# Side chains at a minibinder interface with ribonuclease VapC

The target is ribonuclease VapC from Cyanophyceae.

Target sequence: MKYLLDTNVCIKYLNEDLIIRRKLENTDLEDIAVCSVVKLELFYGAMRSDNPDQVWEKVKQFLEVFISLPLDDISALNAGKIRAQLANLGTPIGYNDLLIASIALSHDLILVTHNTKEFARVEGLKIEDWEIEAHIPHKRRIKK

Starting binder sequence: QSIREEQKELLQEIIRLLRRSARRRGSRSRRRRRLSRAVFILFFEYIRQQSSGSEDSEKSRKLLEKLRSALQYAEEEEQ

Here is the predicted structure of the unmutated complex.
């Protein structure tokens, strides 16, 4: 287990982004994790979509394949430390991003995200951006 | 039993295979890892076909046959 996917990476895969699809499909399944916070965000997006039942089922089937890491007590302690550090720097990060980062740290995983500026503030967090290849990023939503 | 029920059973077995592959610890052959990725790709091609709003039942059937064959190979690798 090597990578933790952020929510937007999952959305881009589900929307058939060529670069994300190629990268994820060339990665061994045992190396990929998701977490409870990413699940929360994906299922919230499904319920807000134009076709909640179809999007919910698509999201569920995608997420069932991967190891899912909980927000456990160790991750909660790491989240508290990160929150205090970022508060001392005056550089806010979203609460869900904070929790995703803490889970990645507690398992020594590489967070896969395009939001590199925000996550780079988290001390000790390993980050990869699978969207670095040259093409124009498009806005994300889960397709019907 | 109906074709739809057979399809559901096959998809459940594919999901179990993929979940086992994702949760394995330790060394596995490169062939097993390639097979798991191939099954994942076929599974999501099938899911994508179901989401399109207009199903091509012949295309879906061909994808399910490929998935059935991949499941058989994966079970042999586990021995």
């Amino acid at each position: 287990m090597k990578y933790l996917l952020d929510t937007n990476v999952c959305i881009k895969y589900l929307n058939e982004d060529l670069i994300i699809r190629r990268k994820l499909e060339n990665t061994d399944l045992e190396d990929i994790a998701v977490c409870s916070v990413v699940k929360l965000e994906l299922f919230y997006g499904a319920m807000r979509s134009d076709n909640p039942d179809q999007v919910w089922e698509k999201v569920k089937q995608f997420l069932e394949v991967f190891i899912s890491l909980p927000l456990d007590d160790i991750s909660a302690l790491n989240a508290g430390k990160i929150r205090a550090q970022l508060a001392n720097l005056g550089t806010p990060i979203g609460y869900n991003d904070l929790l995703i980062a803490s889970i990645a740290l507690s398992h020594d995983l590489i967070l896969v995200t395009h939001n590199t500026k925000e996550f780079a503030r988290v001390e000790g967090l390993k980050i990869e951006d699978w969207e670095i290849e040259a093409h124009i990023p498009h806005k994300r939503r889960i397709k019907k | 039993q109906s074709i739809r029920e057979e399809q559901k059973e096959l998809l459940q077995e594919i999901i179990r295979l993929l979940r086992r592959s994702a949760r394995r610890r330790g060394s596995r052959s490169r062939r097993r890892r390639r097979l798991s990725r191939a099954v994942f790709i076929l599974f999501f091609e099938y899911i994508r076909q179901q989401s399109s709003g207009s199903e091509d039942s012949e295309k879906s059937r061909k994808l399910l046959e490929k998935l059935r064959s991949a499941l058989q190979y994966a079970e042999e690798e586990e021995q």

Every structure and binding outcome here is a computational prediction, and none has been measured experimentally.

## The acidic edge and the flanking arginines

The first design makes R37K and E45Y in the binder's second helix, and the pair is predicted to be neutral. Arg37 forms a salt bridge with target Asp28, whereas lysine hydrogen-bonds to target Asn26. Tyr45 only grazes target Arg21, giving up the glutamate's salt bridge. The binder shifts and its first helix makes new contacts, which may offset these losses. The starting sequence remains the parent, the design to which the next substitutions are applied.

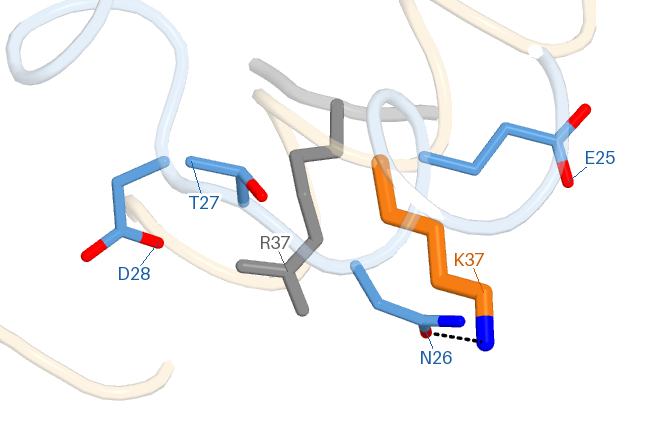
R37K near target Glu25, Asn26, Thr27 and Asp28, with the old side chain gray, the new one orange and target residues blue. Each close-up shows one of several predicted models, with close polar atoms joined by dashes; the discussion ignores those that don't recur across predictions.

With R24Y and R28H in the loop between the binder's helices, the design comes out behind in the prediction. In the parent, Arg28 pairs with target Glu30 and Arg24 brushes it. The variant cannot be placed reliably, but removing positive charge beside a carboxylate is a plausible cause.

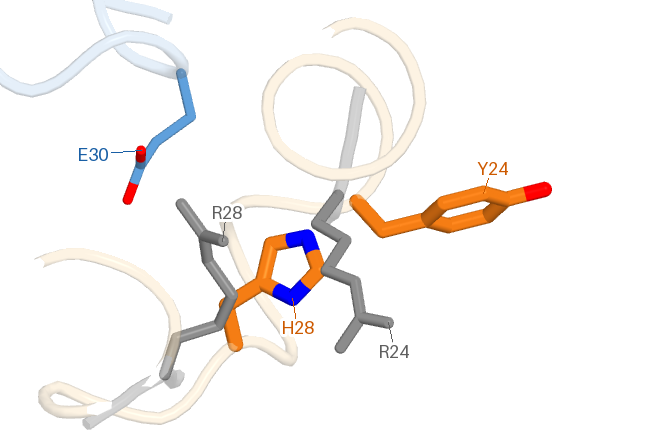
R28H and R24Y beside target Glu30.

R19N, R25L and R33M together give a much poorer predicted binder. Binder Arg19 rests against target Glu64 and Val65, Arg25 just reaches target Met1, and Arg33 bridges to target Asp28. Methionine is long but uncharged, so it cannot reproduce that bridge. With no dependable model of the complex, the loss cannot be assigned to any one substitution.

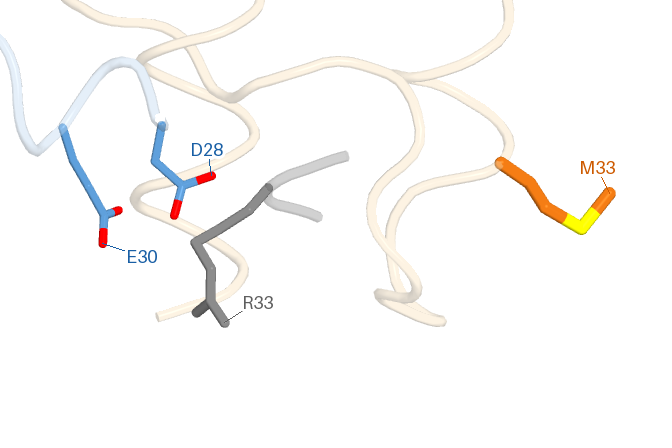
R33M near target Asp28 and Glu30, with the variant overlaid on the parent's pose.

Next come A22Y and R48N, and the predicted effect is negative. Binder Ala22, in the first helix, lies against target Leu29, where a tyrosine may not fit. Arg48, in the second, touches target Glu16 and Arg21. The variant's position is too uncertain to show what either replacement does.

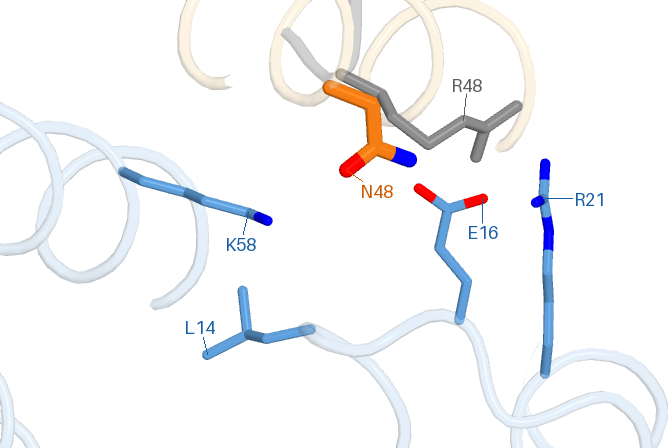
R48N among target Leu14, Glu16, Arg21 and Lys58.

The design with K8H and R48I comes out ahead in the prediction. Binder position 8 makes no lasting contact as lysine or histidine. Ile48 keeps the contact with target Glu16 and removes a positive charge from beside target Arg21, while binder Phe40 and Phe44 gain contacts with target Phe62 and Leu14, respectively. Relief of repulsion may help, but asparagine also removed that charge, so isoleucine's nonpolar bulk or the accompanying substitutions probably matter too. This design becomes the parent.

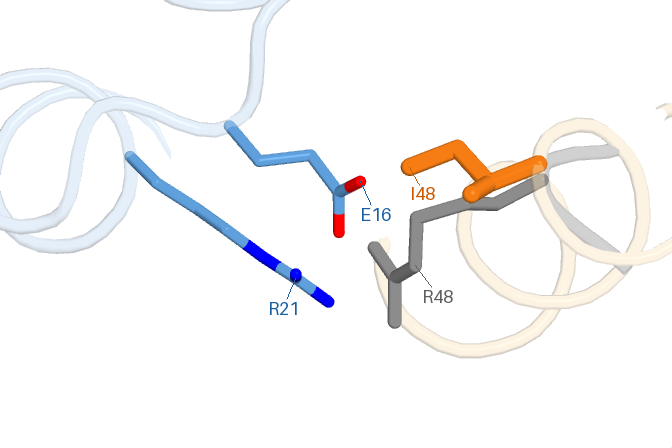
R48I beside target Glu16 and Arg21.

## The hydrophobic patch and its rim

Combining A22Y, F44V and I47T makes the modelled interaction far weaker, and no reliable pose emerges. In the parent, Phe44 lies against target Tyr13, Leu14 and Phe62, and Ile47 against target Lys58 and Gln61. Valine and threonine offer less nonpolar surface, so the center of the interface may be underfilled. Tyr22 could also be crowding target Leu29.

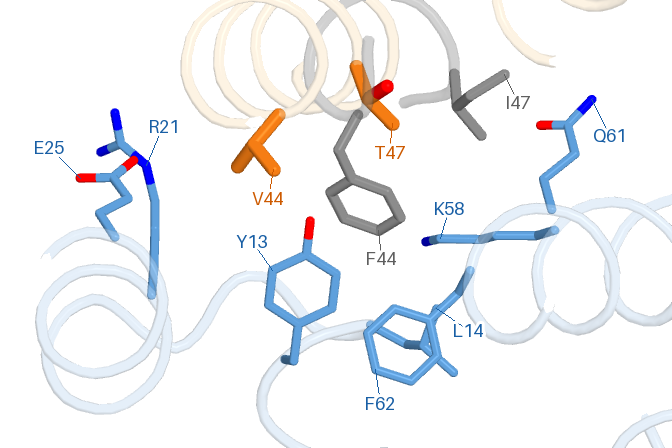
F44V and I47T with target Tyr13, Leu14, Lys58, Gln61 and Phe62.

R23F with S51T is predicted to be deleterious. Binder Arg23, in the first helix, hydrogen-bonds to the backbone of target Val65 and Phe66. Phenylalanine preserves its contact with target Ile67 but has no hydrogen-bond donor in its side chain. Thr51, in a binder loop, adds contact with target Gln54 and Lys58, apparently too little to compensate.

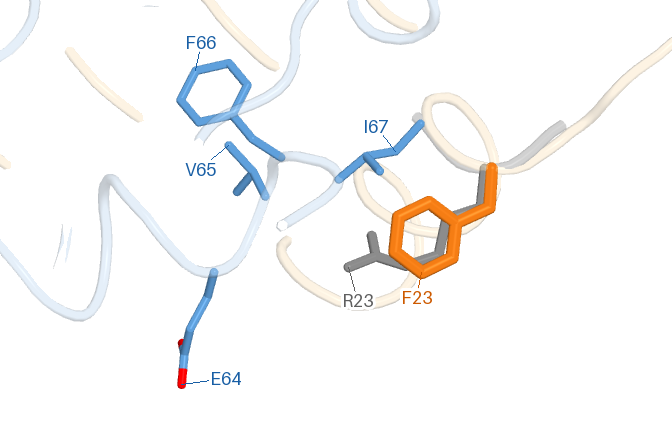
R23F beside target Glu64, Val65, Phe66 and Ile67.

A design carrying R37Y, I41Q and F44L falls behind the parent in the prediction. Tyr37 leaves target Asp28 for Tyr13, Leu24 and Glu25, and Gln41 trades contact with target Glu25 for a hydrogen bond to Tyr13. Leu44 keeps target Phe62 but loses Tyr13 and Leu14, meeting Lys58 and Gln61 instead. The binder moves, and its Arg23 loses its backbone bonds. New contacts need not be gains when they displace established ones.

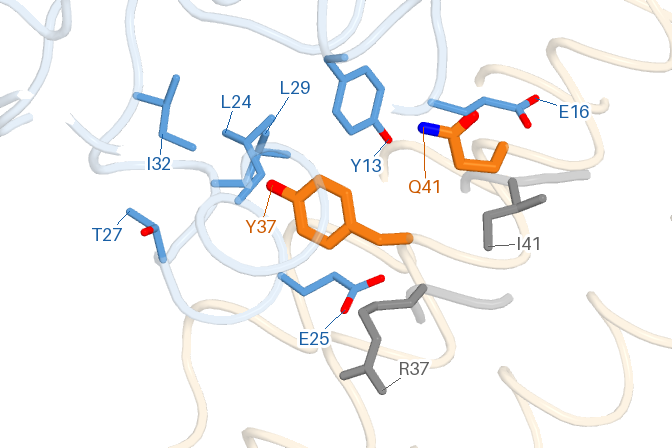
R37Y and I41Q near target Tyr13, Leu24 and Glu25, with the parent overlaid on the new pose.

The predicted effect of A22G and R23M is negative. Without a methyl group, binder position 22 only skims target Leu29, and glycine also tends to destabilize helices. Met23, like the earlier phenylalanine, reaches target Ile67 but cannot donate arginine's hydrogen bonds to the target backbone.

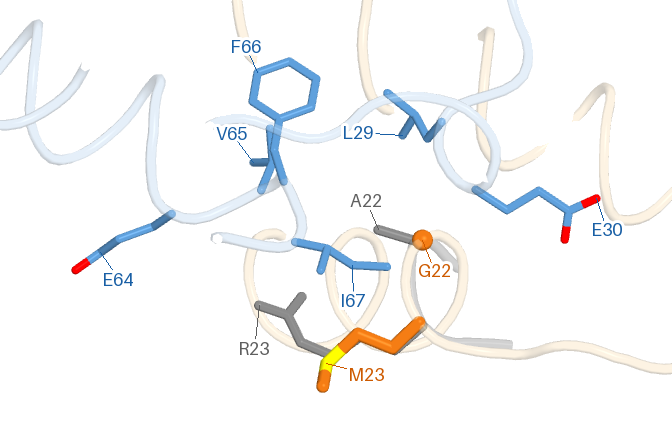
R23M and A22G near target Leu29, Val65, Phe66 and Ile67.

## The second helix and the Asp28 loop

R33H and I47L yield a poorer predicted binder. His33 touches target Asp28 and Glu30 but, being mostly uncharged at neutral pH, does not retain the salt bridge. Leu47 keeps target Gln61 and loses Lys58, which suggests that side-chain shape matters even between isomers.

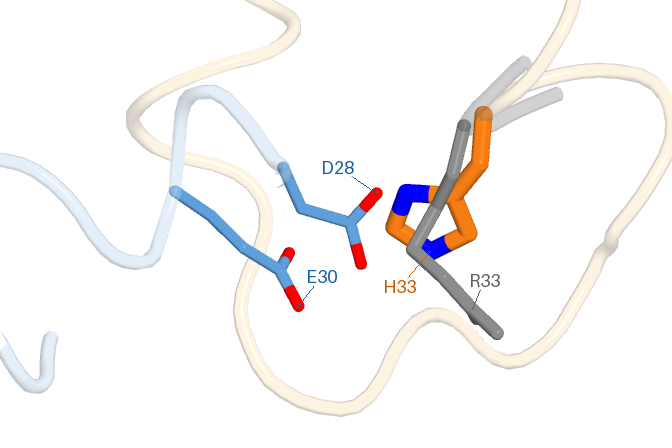
R33H beside target Asp28 and Glu30.

The modelled interaction also gets weaker with R33V and I41A. Val33 still touches target Asp28, and Ala41 still touches target Glu25, but the salt bridge from binder position 33 is gone. Staying near an acidic residue seems a poor replacement for pairing with it, although the smaller Ala41 may share the cost.

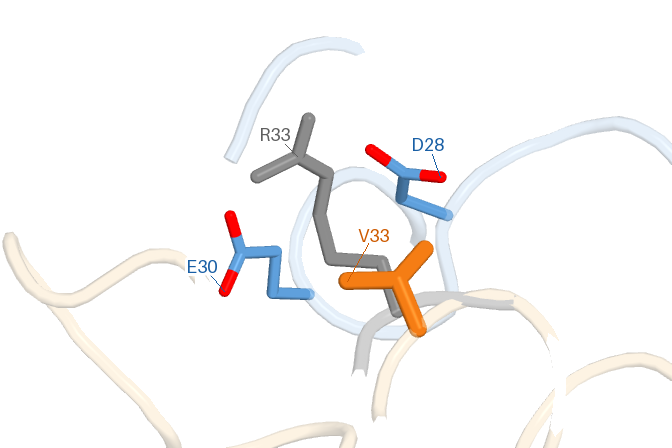
R33V beside target Asp28 and Glu30.

Substituting R33H and R37N together is predicted to be strongly deleterious. Both of the parent's arginines bridge to target Asp28, and Arg37 also hydrogen-bonds to the backbone of target Glu25. No trustworthy pose is found. A reasonable inference is that this acidic loop needs at least one positive partner.

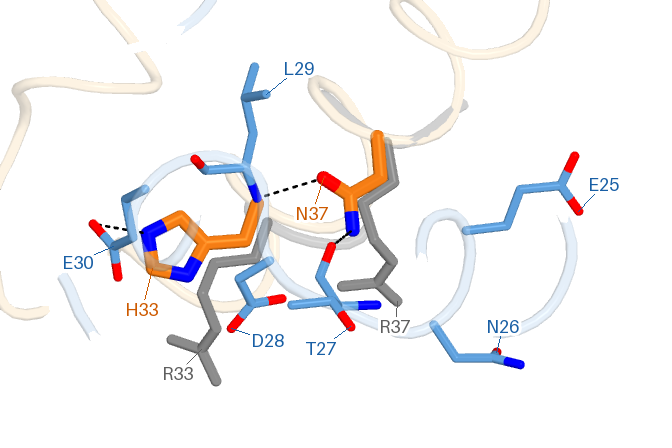
R37N and R33H along target residues Glu25 to Glu30.

With L18R in the first helix and F43M in the second, the design comes out behind in the prediction. Binder Leu18 covers target Leu29 and Val65, whereas arginine turns to form a salt bridge with target Glu30. Met43 reaches target Tyr13, Phe62 and Val65, where phenylalanine only skirted Gln61 and Val65. However, the pose shifts, and binder Ala22 and Arg23 lose contacts. The new charge pair may not repay the lost hydrophobic packing.

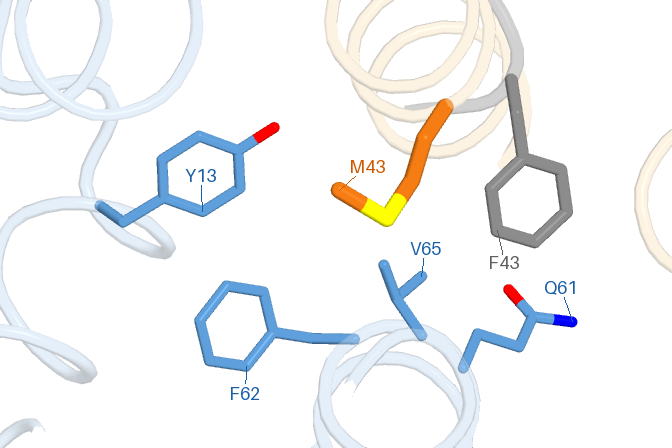
F43M among target Tyr13, Gln61, Phe62 and Val65.

R24E plus R37H has a negative predicted effect. Binder Glu24 puts a like charge near target Glu30, though their contact is slight. His37 keeps the backbone hydrogen bond to target Glu25 but has no salt bridge to Asp28, and binder Arg33 loses its bridge as well. Target Asp28 is thus left without either partner, which may explain the decline.

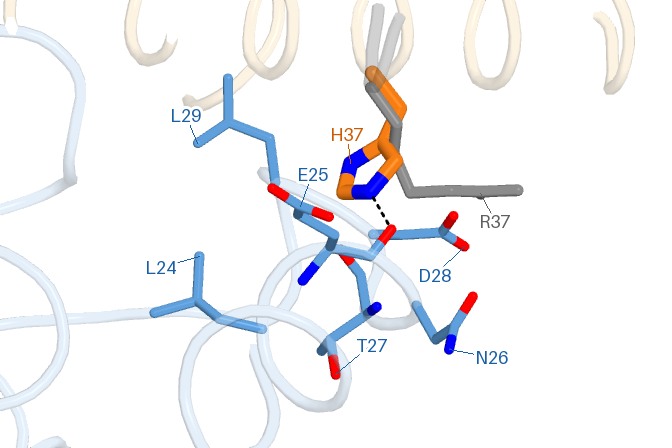
R37H beside target residues Leu24 to Leu29.

## The Gln61 helix and the central surface

The design with F43Y and I47V is a better predicted binder. Phe43 made only glancing contact, while Tyr43 settles against target Gln61 and Val65 and hydrogen-bonds to the Gln61 backbone. Val47 keeps isoleucine's branching near the backbone and its contacts with target Lys58 and Gln61. The tyrosine hydroxyl is the likeliest source of the gain, though it is not tested alone. Both substitutions pass into the new parent.

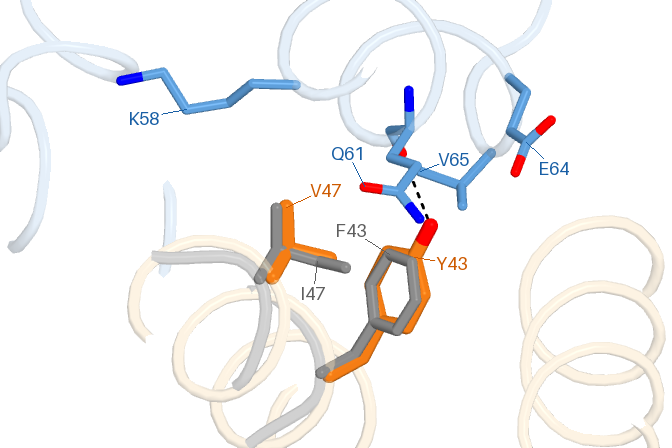
F43Y and I47V with target Lys58, Gln61, Glu64 and Val65.

I41L and G53E leave the design far behind in the prediction. Leu41 touches target Glu25 just as isoleucine does, and Glu53, in a binder loop, gives up only a faint contact with target Gln54. Farther away, binder Arg23 loses its hold on target Val65, Phe66 and Ile67. The local contacts do not explain so large a drop.

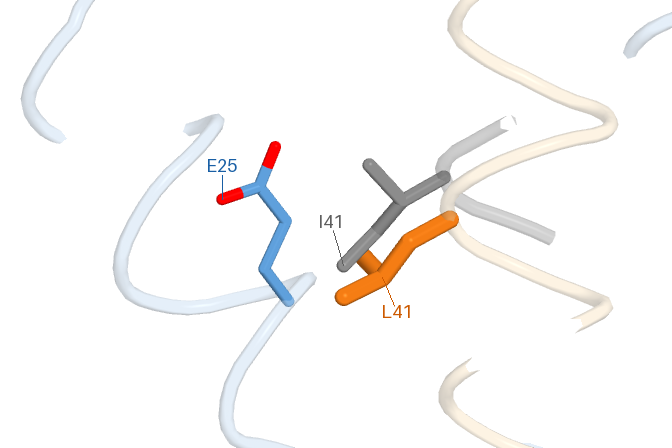
I41L beside target Glu25.

After R33F and F44H, the modelled interaction is much weaker, and the binder has no well-defined placement. Phe33 cannot form a salt bridge with target Asp28. His44 puts a smaller, polar ring where phenylalanine meets target Tyr13, Leu14, Lys58 and Phe62, probably a poor match for that largely nonpolar surface.

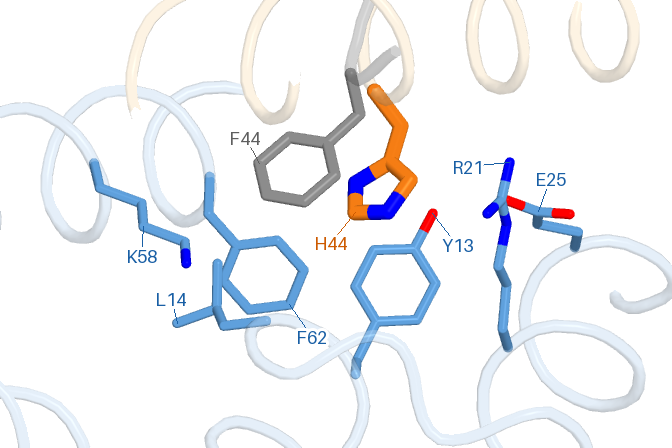
F44H among target Tyr13, Leu14, Lys58 and Phe62.

The pair R19D and Y43G is predicted to be highly deleterious. Binder Arg19 hydrogen-bonds to the backbone of target Glu64, and aspartate would instead bring negative charge toward that acidic residue. Gly43 removes both the ring and the hydroxyl that engage target Gln61. The variant's pose is unreliable, so these explanations rest on the parent's structure.

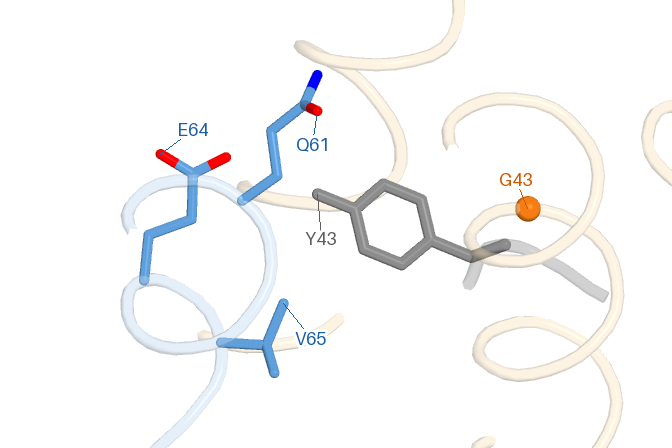
Y43G near target Gln61, Glu64 and Val65, with the variant overlaid on the parent's pose.

With S21H, F40R and I41V, the modelled interaction gets stronger. Binder Phe40 spans a nonpolar patch including target Tyr13, Leu29, Val65 and Phe66. Arginine keeps the Leu29 contact and hydrogen-bonds to the backbone of target Leu24 and Thr27, while binder Phe44 picks up Val65 and Phe66. Val41 still meets target Glu25, and His21, in the first helix, only brushes target Glu30. The gain plausibly comes from adding hydrogen bonds while a neighbor covers part of the vacated patch, and it occurs even though binder Arg23 loses its backbone bonds. All three substitutions are kept.

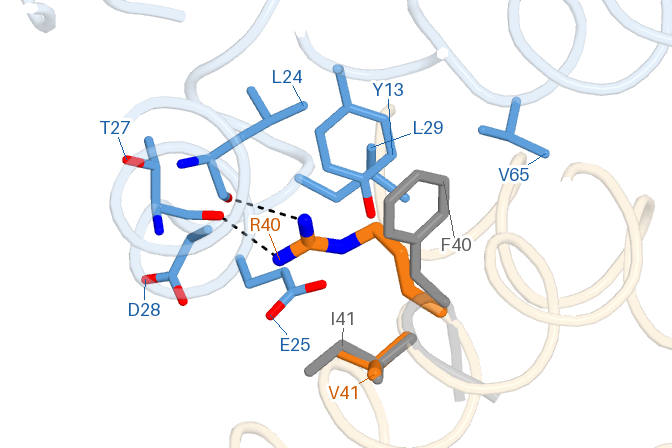
F40R and I41V with target Tyr13, Leu24, Glu25, Thr27, Leu29 and Val65.

## The whole interface

This last design is the best overall. It carries K8H, S21H, F40R, I41V, F43Y, I47V and R48I, has a confidently modelled interface, and is a far better predicted binder than the start.

Final binder sequence: QSIREEQHELLQEIIRLLRRHARRRGSRSRRRRRLSRAVRVLYFEYVIQQSSGSEDSEKSRKLLEKLRSALQYAEEEEQ

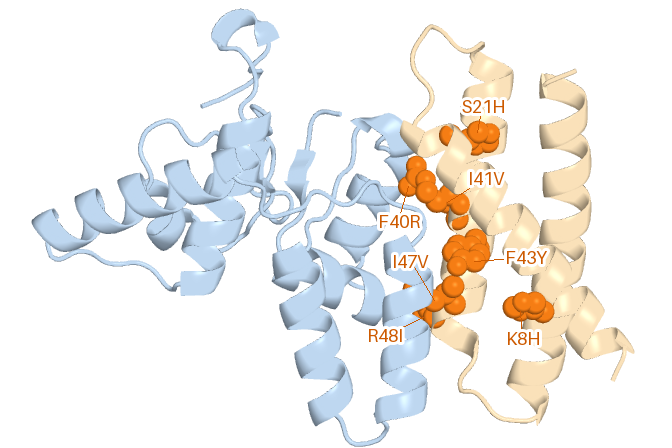
The final complex, with the target pale blue, the binder pale orange and side chains that differ from the start shown as orange spheres.

Because substitutions come in groups, the preferences at individual positions are inferences. At the center, the predictions favor a large hydrophobic ring, binder Phe44, against target Tyr13, Phe62, Val65 and Phe66. Binder Leu18 and the small Ala22 cover target Leu29. Branched nonpolar side chains suit positions 41, 47 and 48 of the binder, facing target Glu25, Lys58 with Gln61, and Leu14 with Glu16, respectively.

Around this core, the predictions favor long hydrogen-bond donors that reach the target's backbone: binder Arg40 to Leu24 and Thr27, Tyr43 to Gln61, and Arg19 to Glu64. They also favor positive charge along the acidic edge, with binder Arg37 at target Asp28 and Arg28 at target Glu30. Binder Glu45 pairs with target Arg21, though a design lacking it holds level. Binder Arg23 and Arg33 lose hydrogen bonds or other contacts in the final model, yet every design that replaces either comes out behind.

The predictions argue against smaller or polar side chains at binder position 44, tyrosine or glycine at 22, charge at 18, and the loss of the ring at 43. They also disfavor placing like charge beside target Arg21 or Glu64, and replacing the binder's positive partners for target Asp28 with uncharged side chains.